# Fitting an antibody Fv to the copper chaperone PCu(A)C

A protein surface that mixes long, positively charged side chains with small nonpolar ones poses a chemical problem: a binder must fit closely against shallow features while compensating for the water it strips from charged groups. The site considered here, on the copper chaperone PCu(A)C from Alphaproteobacteria, is such a surface, built mostly from strands.

Target sequence: MMRWMMTLLAGLLTAVAADAHEAAGQHGGRTTDVGAYHVELVAKGETVDLFVTNAKQEPVSAGGFKGAAILVLGGKATRIPLAPAEGNRLSGTAPMALGERPKGAVQLTGPDGATANGKLH

Starting Fv: VH: QVQLVQSGAEVKKPGASVKVSCKGSGYTFTDYYIHWVRQAPGQRLEWIGEINAETGEAKYNQKFKGRVTLTVDISASTAYMELSSLRSEDTAVYYCARGSNDPWLEHVLYIWGQGTLVTVSS VL: DVVMTQSPLSLPVTPGEPASISCRSSQSLVDDLGNNYLNWYLQKPGQSPQLLIYGASKRFSGVPDRFSGSGSGTDFTLKISRVEAEDVGVYYCMQFFQQPHTFGQGTKVEIK

Predicted complex (target, then binder):
């Protein structure tokens, strides 16, 4: 009985993050494809996090990656460097508090040195 | 279509001031920065500064600090550059240009005004 | 300030022949992801500057494919594979890496 109630609560929280034209990510962010990788960008406060998964949707260690978020802040495209953090997360700090869904893009360089871009919807 | 239309040519004496206008149309004026660039006869282009059209916050090339003031009038969708204490070497064509807010088109100026000739002579 | 140095300053060309313009910066213009903040402009006689190339090598919309840019860091090149009469004017490189943003001296391309 207690297991079923915990599952229902988790399902409700994930469903609230979904957009009609955009699948909600596992961390409540925006998802897009960047080269061979699936990524999820979470912009909260001044923190920008990027979670990387492979083509099988398995987490990929962030070590060996370099990244950037390019977000339109105050009428200007602003590049935010993203450095490897714990697990499959890259992280960086914006120069100002972030809105819920700033217009933007993600650039990611994988361990093989290949760079790709993805648009945030 | 996106346009920047500048005020007409000016003739000034040394020591005077000039104020050049730059009216934006075809876009949301407050969503973009306006840059100012000048070109003296036979010389390279020279960046003067930029202004945030929403906040009025400006940054200047230190070469012009103390003589140039950038402003905006949001209700008129117009940016202004005022240059004081004019000298003969300030004779130039003055351009405004709109910055990009497109994450795919970073750090470019591709919408330019037609230029305003300012001539400083005694 | 980042000093931008162009070579040559004058480039007379025969129509249909290639042209090459060099631009060097006093400081690196590349970030750690390989992006170069170097743009090329053409100023035709009596006109405002028009963007040709951005990011050192990316052709702006509507620019003919006879124009190409290359280089990274401090050394950059603009090439015109076959010069046409409409290509006359002054070519400028510009760095947008740091303020104050700065331009090269210009290269005047003219028909000989």

Binder residues are labelled VH or VL and numbered sequentially along each chain, not by an antibody scheme. Each variant is made from, and compared with, the incumbent, the best design so far. All structures and outcomes are computed predictions, untested by experiment.

## 1. VH N52H and VH P103I

Incorporating VH N52H and VH P103I is predicted to reduce affinity sharply. In the incumbent, VH N52 in CDR-H2 only grazes target G74, while VH P103 in CDR-H3 rests on target I70, V72, G104 and A105. The variant cannot be placed reliably on the target. Losing proline's compact, rigid ring may be responsible, but the mutations are not tested separately.

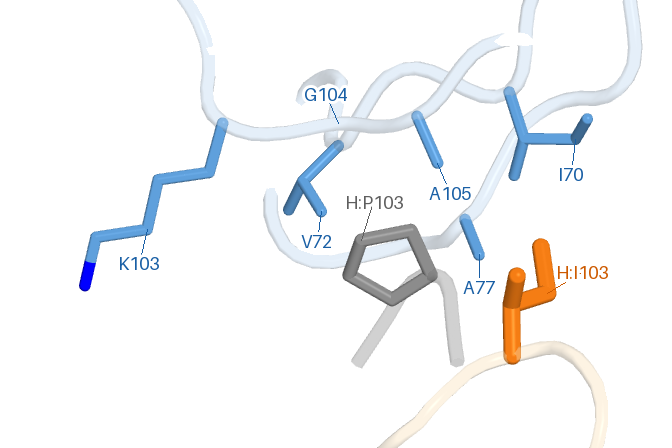
VH P103I near target I70, V72, A77, K103, G104 and A105, with the old side chain gray, the new one orange and target residues blue. Here and below, any dashes link polar atoms that lie close in one sampled model; the text follows the consensus of the predictions, so the two can differ.

## 2. VH W104F

With VH W104F, the Fv is expected to bind more readily. The CDR-H3 tryptophan lies against target N117, G118 and K119, whereas phenylalanine meets target A105 and K119. The smaller ring may settle better against these strands. This variant becomes the incumbent.

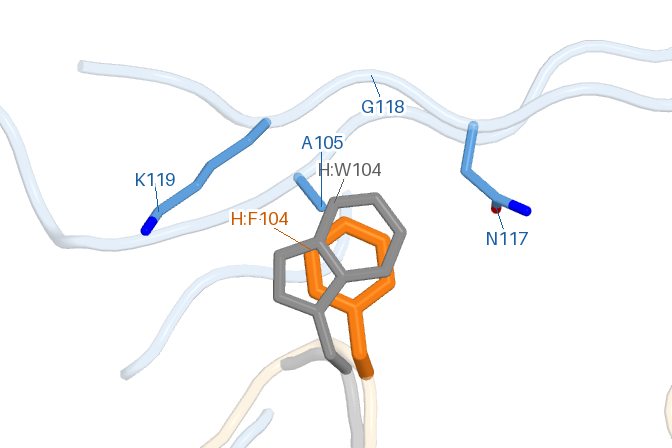
VH W104F beside target A105, N117, G118 and K119.

## 3. VL L33N

If VL L33N is introduced, the predicted verdict for binding is severe impairment. This CDR-L1 leucine covers target K66, G67, A68 and Q107; with asparagine, no dependable binding arrangement emerges. Glycine and alanine offer a flat surface that plausibly suits leucine, while an amide would pay to shed its water there.

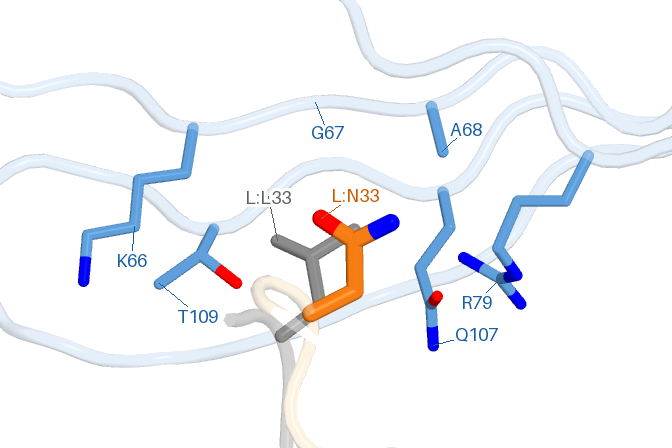
VL L33N, overlaid on the incumbent's pose, with target K66, G67, A68, R79, Q107 and T109.

## 4. VL D31T

Incorporating VL D31T greatly reduces modelled affinity. The CDR-L1 aspartate forms a salt bridge with target R79, and the threonine variant's position on the target is uncertain. A neutral hydroxyl is probably a poor substitute for a carboxylate facing arginine.

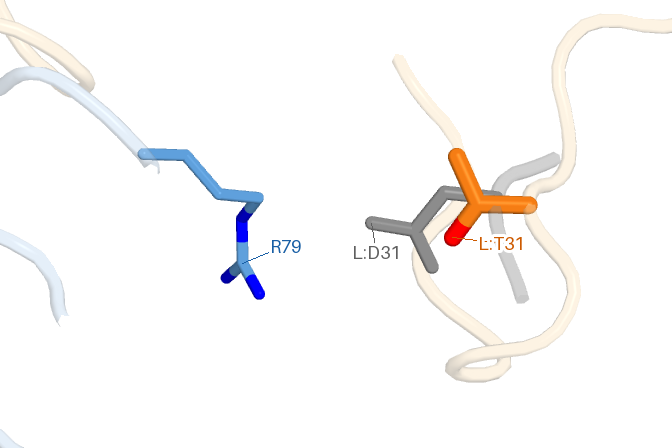
VL D31T, superimposed on the incumbent's pose, with target R79.

## 5. VH G99E

Carrying VH G99E, the Fv is predicted to bind more readily. Glycine at this CDR-H3 position has no lasting target contact. Glutamate lies along target K76 and forms a salt bridge with it, joining VH E50 at that lysine. The added pairing appears to outweigh lost packing between VH N101 and target G75. The mutation is carried forward.

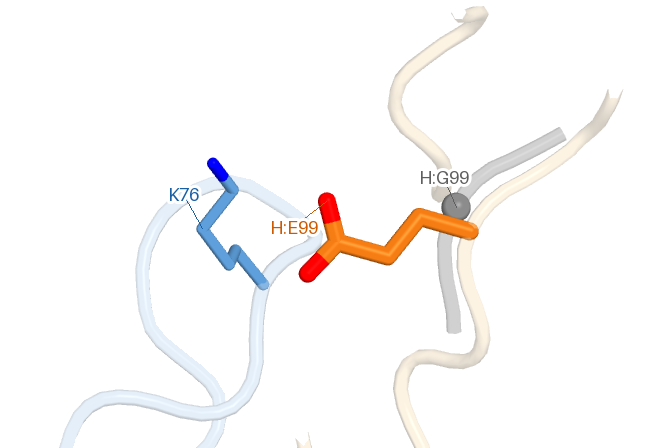
VH G99E beside target K76.

## 6. VH E106W

If VH E106W is introduced, computed binding is essentially unchanged. The CDR-H3 glutamate touches target I70 and pairs with the charge of target R79; tryptophan instead spreads across target I70, A77 and R79. That arginine loses its hydrogen bond from VL Y37 but gains packing from VL D31 and a salt bridge from VL D32. These exchanges seem to cancel, and the incumbent stays.

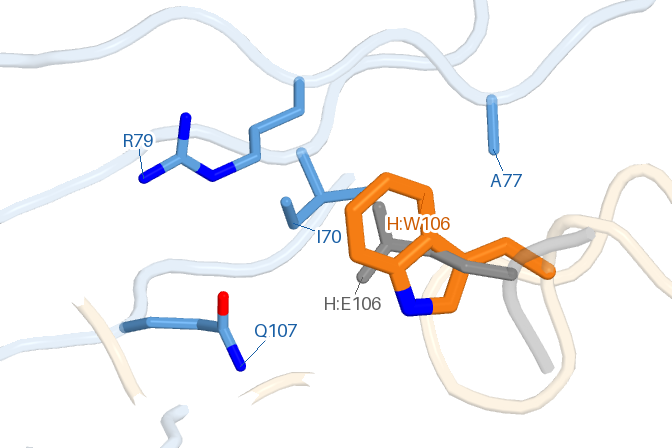
VH E106W with target I70, A77 and R79.

## 7. VH D31G and VH Y33F

Incorporating VH D31G and VH Y33F, both in CDR-H1, is not expected to alter affinity appreciably. VH position 31 only brushes target G75 either way, and phenylalanine preserves tyrosine's packing on target G75 and K76, suggesting that the hydroxyl is dispensable. VH P103 loses contact with target A105. Neither mutation is kept.

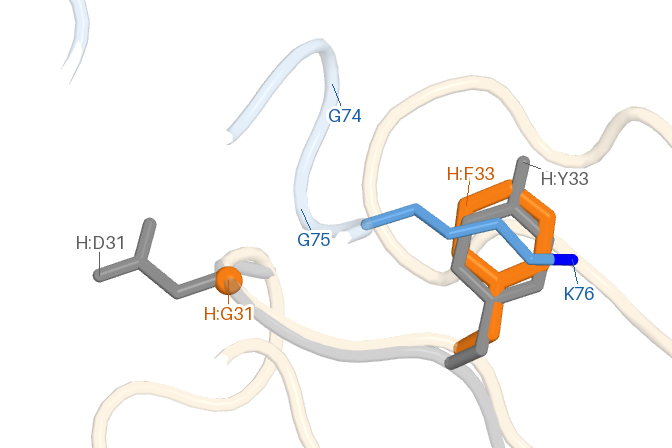
VH Y33F and VH D31G near target G74, G75 and K76.

## 8. VL D31E and VL F96V

With VL D31E and VL F96V, the modelled Fv binds more readily. The longer glutamate keeps the salt bridge to target R79 and also packs against it. VL position 96, in CDR-L3, has no persistent target contact before or after. Elsewhere, VH H107 meets target K76, VH N101 trades target V72 for G75, and VL L33 leaves target A68. Extra reach toward the arginine is a plausible explanation, but the smaller valine could act indirectly, so neither earns sole credit. Both enter the incumbent.

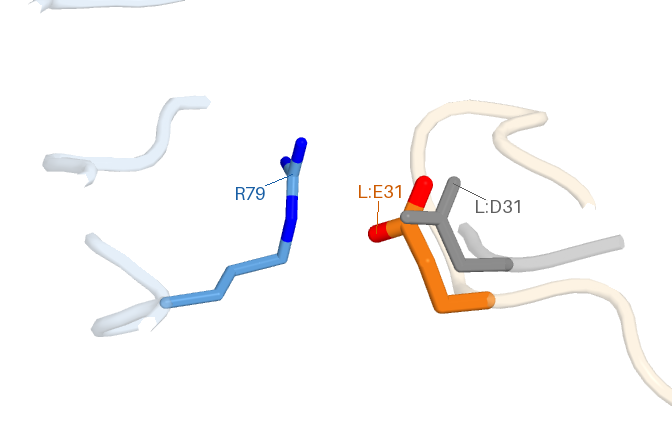
VL D31E beside target R79.

## 9. VH E106G

If VH E106G is introduced, the prediction is impaired binding. Glycine gives up both the packing on target I70 and the salt bridge to target R79. VH N101 also loses its contact with target G75 and its hydrogen bond to target K103. Since tryptophan is tolerated in variant 6, the likely problem is the loss of contacts without replacement, perhaps with added loop flexibility.

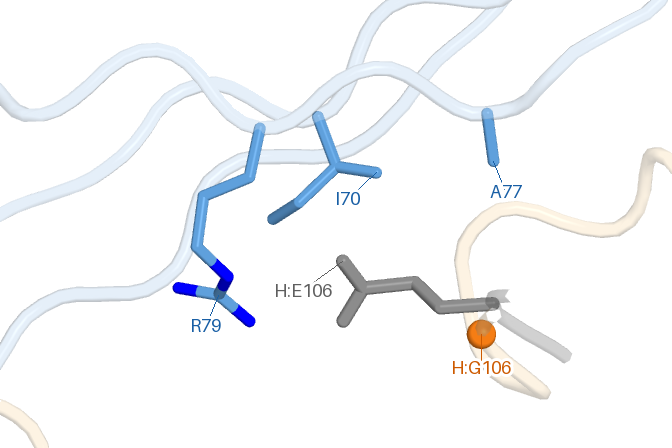
VH E106G with target I70, A77 and R79.

## 10. VH Y33Q

Incorporating VH Y33Q leaves predicted affinity about the same. Glutamine retains contact with target K76 and exchanges packing on target G75 for a hydrogen bond to the backbone of target G74. VH N52 also bonds to that backbone, while VH H107 leaves target K76. Polar contacts apparently compensate for the ring without surpassing it, so tyrosine stays.

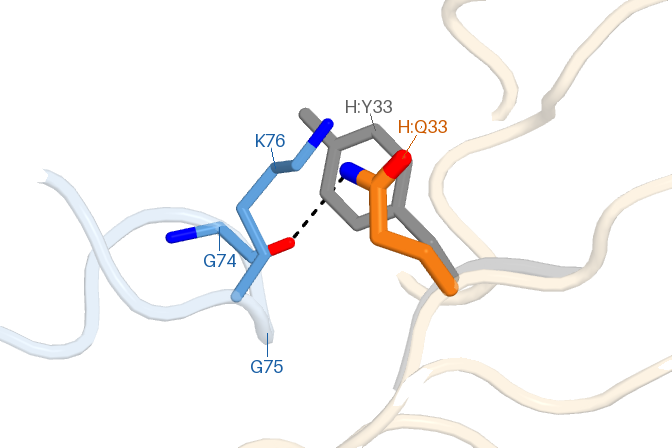
VH Y33Q near target G74, G75 and K76.

## 11. VH Y33H and VL K58N

Carrying VH Y33H and VL K58N, the Fv is expected to bind much as before. Histidine, like glutamine, hydrogen bonds to the target G74 backbone and rests on target K76. VL position 58, in CDR-L2, stays out of steady contact. The new bond may offset lost packing, including that of VH N101 on target G75 and VH H107 on target K76. The incumbent stands.

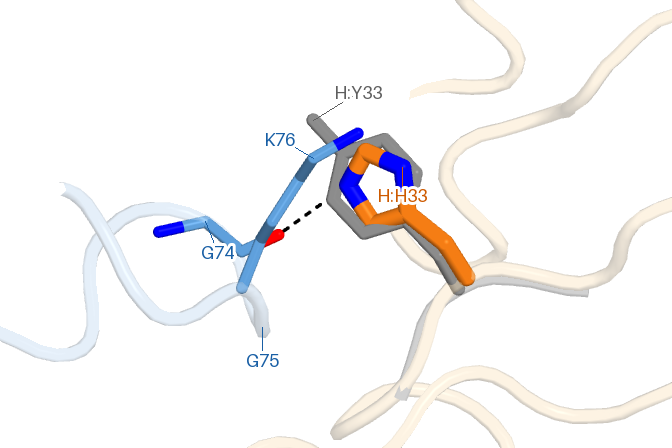
VH Y33H near target G74, G75 and K76.

## 12. VH S100Q

If VH S100Q is introduced, the computed verdict is no real change in binding. Either side chain merely skims target G75 from CDR-H3. VH H107 again loses target K76, suggesting that this contact contributes little. Serine is retained.

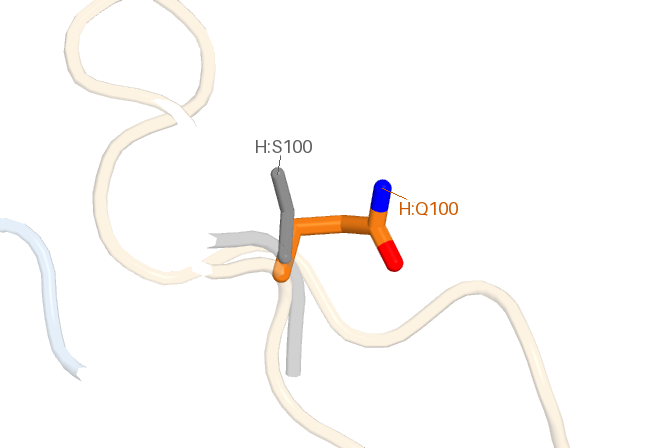
VH S100Q, with no target residue near enough to be drawn.

## 13. VL N35Y

Incorporating VL N35Y is predicted to leave affinity roughly level. The CDR-L1 asparagine hydrogen bonds to target Q107, whereas tyrosine only grazes target R79. A surface hydrogen bond competes with water, which may explain why its loss costs so little. The mutation is not adopted.

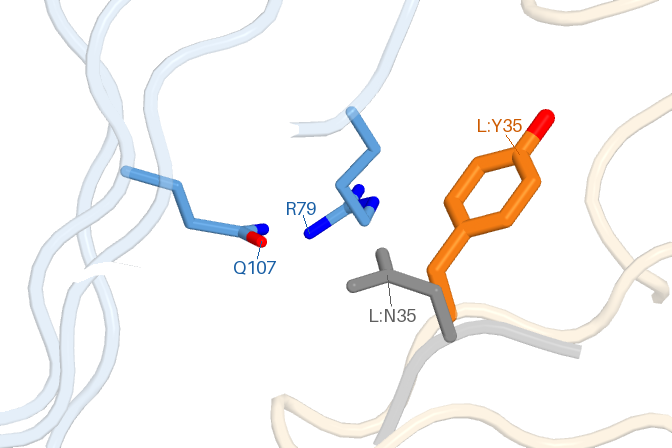
VL N35Y with target R79 and Q107.

## 14. VH E106Q and VL Y37L

With VH E106Q and VL Y37L, the Fv is predicted to bind far less readily. Glutamine lacks the salt bridge and makes only glancing contact with target I70, A77 and R79. Leucine, in CDR-L1, cannot supply tyrosine's hydrogen bond to that arginine. VL L33 regains target A68, and VH H107 leaves target K76. Variant 6 loses the same bonds to the arginine but replaces them, so uncompensated loss probably matters here, although each mutation's share is unknown.

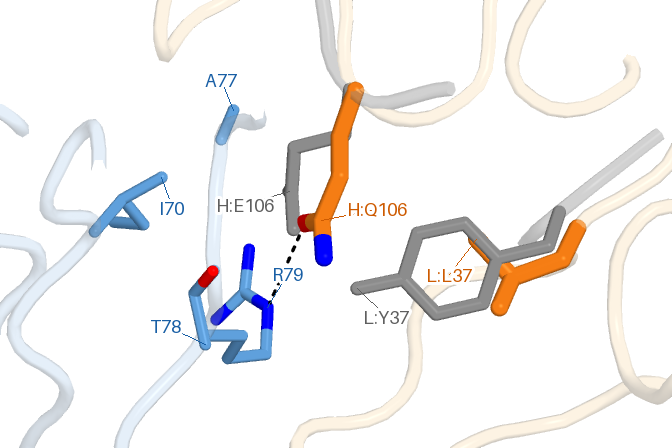
VH E106Q and VL Y37L with target I70, A77, T78 and R79.

## 15. VL Q99L

If VL Q99L is introduced, little change in binding is expected. Neither residue at this CDR-L3 position engages the target consistently, so the added hydrophobicity has no evident partner. Glutamine stays.

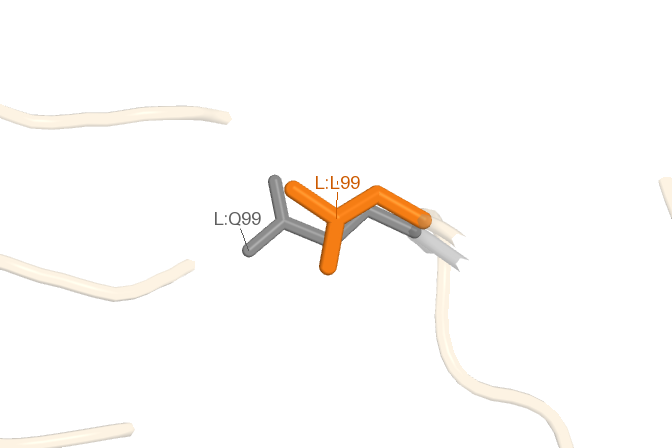
VL Q99L, with no target residue within drawing range.

## 16. VH Y32F

Incorporating VH Y32F does not noticeably alter modelled affinity. This CDR-H1 ring just brushes target G75 with or without its hydroxyl, consistent with a peripheral role. The incumbent is retained.

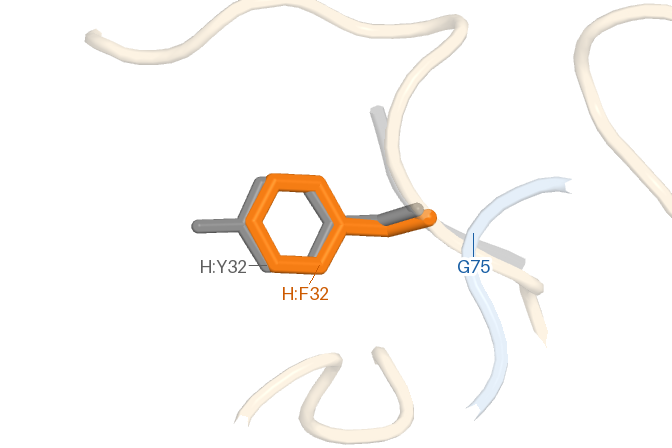
VH Y32F near target G75.

## 17. VH Y33G and VH E99R

Carrying VH Y33G and VH E99R, the Fv is expected to bind far less readily. Both original residues flank target K76, and the variant yields no trustworthy complex. Glycine removes the ring, while arginine puts positive charge where glutamate paired with the lysine. Lost packing and charge repulsion may both contribute.

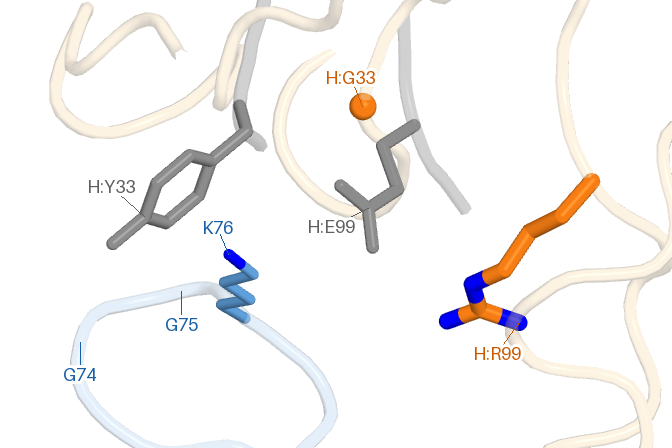
VH Y33G and VH E99R with target G74, G75 and K76.

## What the target wants from a binder

The best design overall is variant 8, which carries VH G99E, VH W104F, VL D31E and VL F96V. It is predicted to bind far better than the starting Fv, and its interface is modelled with confidence.

Final Fv: VH: QVQLVQSGAEVKKPGASVKVSCKGSGYTFTDYYIHWVRQAPGQRLEWIGEINAETGEAKYNQKFKGRVTLTVDISASTAYMELSSLRSEDTAVYYCARESNDPFLEHVLYIWGQGTLVTVSS VL: DVVMTQSPLSLPVTPGEPASISCRSSQSLVEDLGNNYLNWYLQKPGQSPQLLIYGASKRFSGVPDRFSGSGSGTDFTLKISRVEAEDVGVYYCMQVFQQPHTFGQGTKVEIK

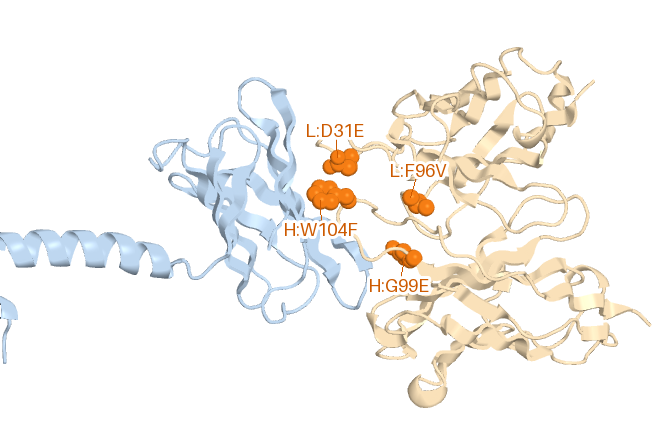
The final complex, with the target pale blue, the binder pale orange and side chains that differ from the start as orange spheres.

The predictions favor surrounding the target's K76 and R79 with carboxylates and close packing. Target K76 takes VH E50 and VH E99, supported by VH position 33, where an aromatic ring or glutamine serves. Target R79 takes an acid at VL position 31, a hydrogen bond from VL Y37, and a substantial side chain at VH position 106, where glutamate and tryptophan fare alike.

On the neighbouring strands, the predictions favor nonpolar contacts: leucine at VL position 33, phenylalanine over tryptophan at VH position 104, and probably proline at VH position 103. They disfavor a polar amide in place of that leucine, and any loss of the acids and packing around target K76 and R79 without replacement contacts. Peripheral positions such as VH 32, VH 100 and VL 99 tolerate the substitutions tried but offer no predicted gain.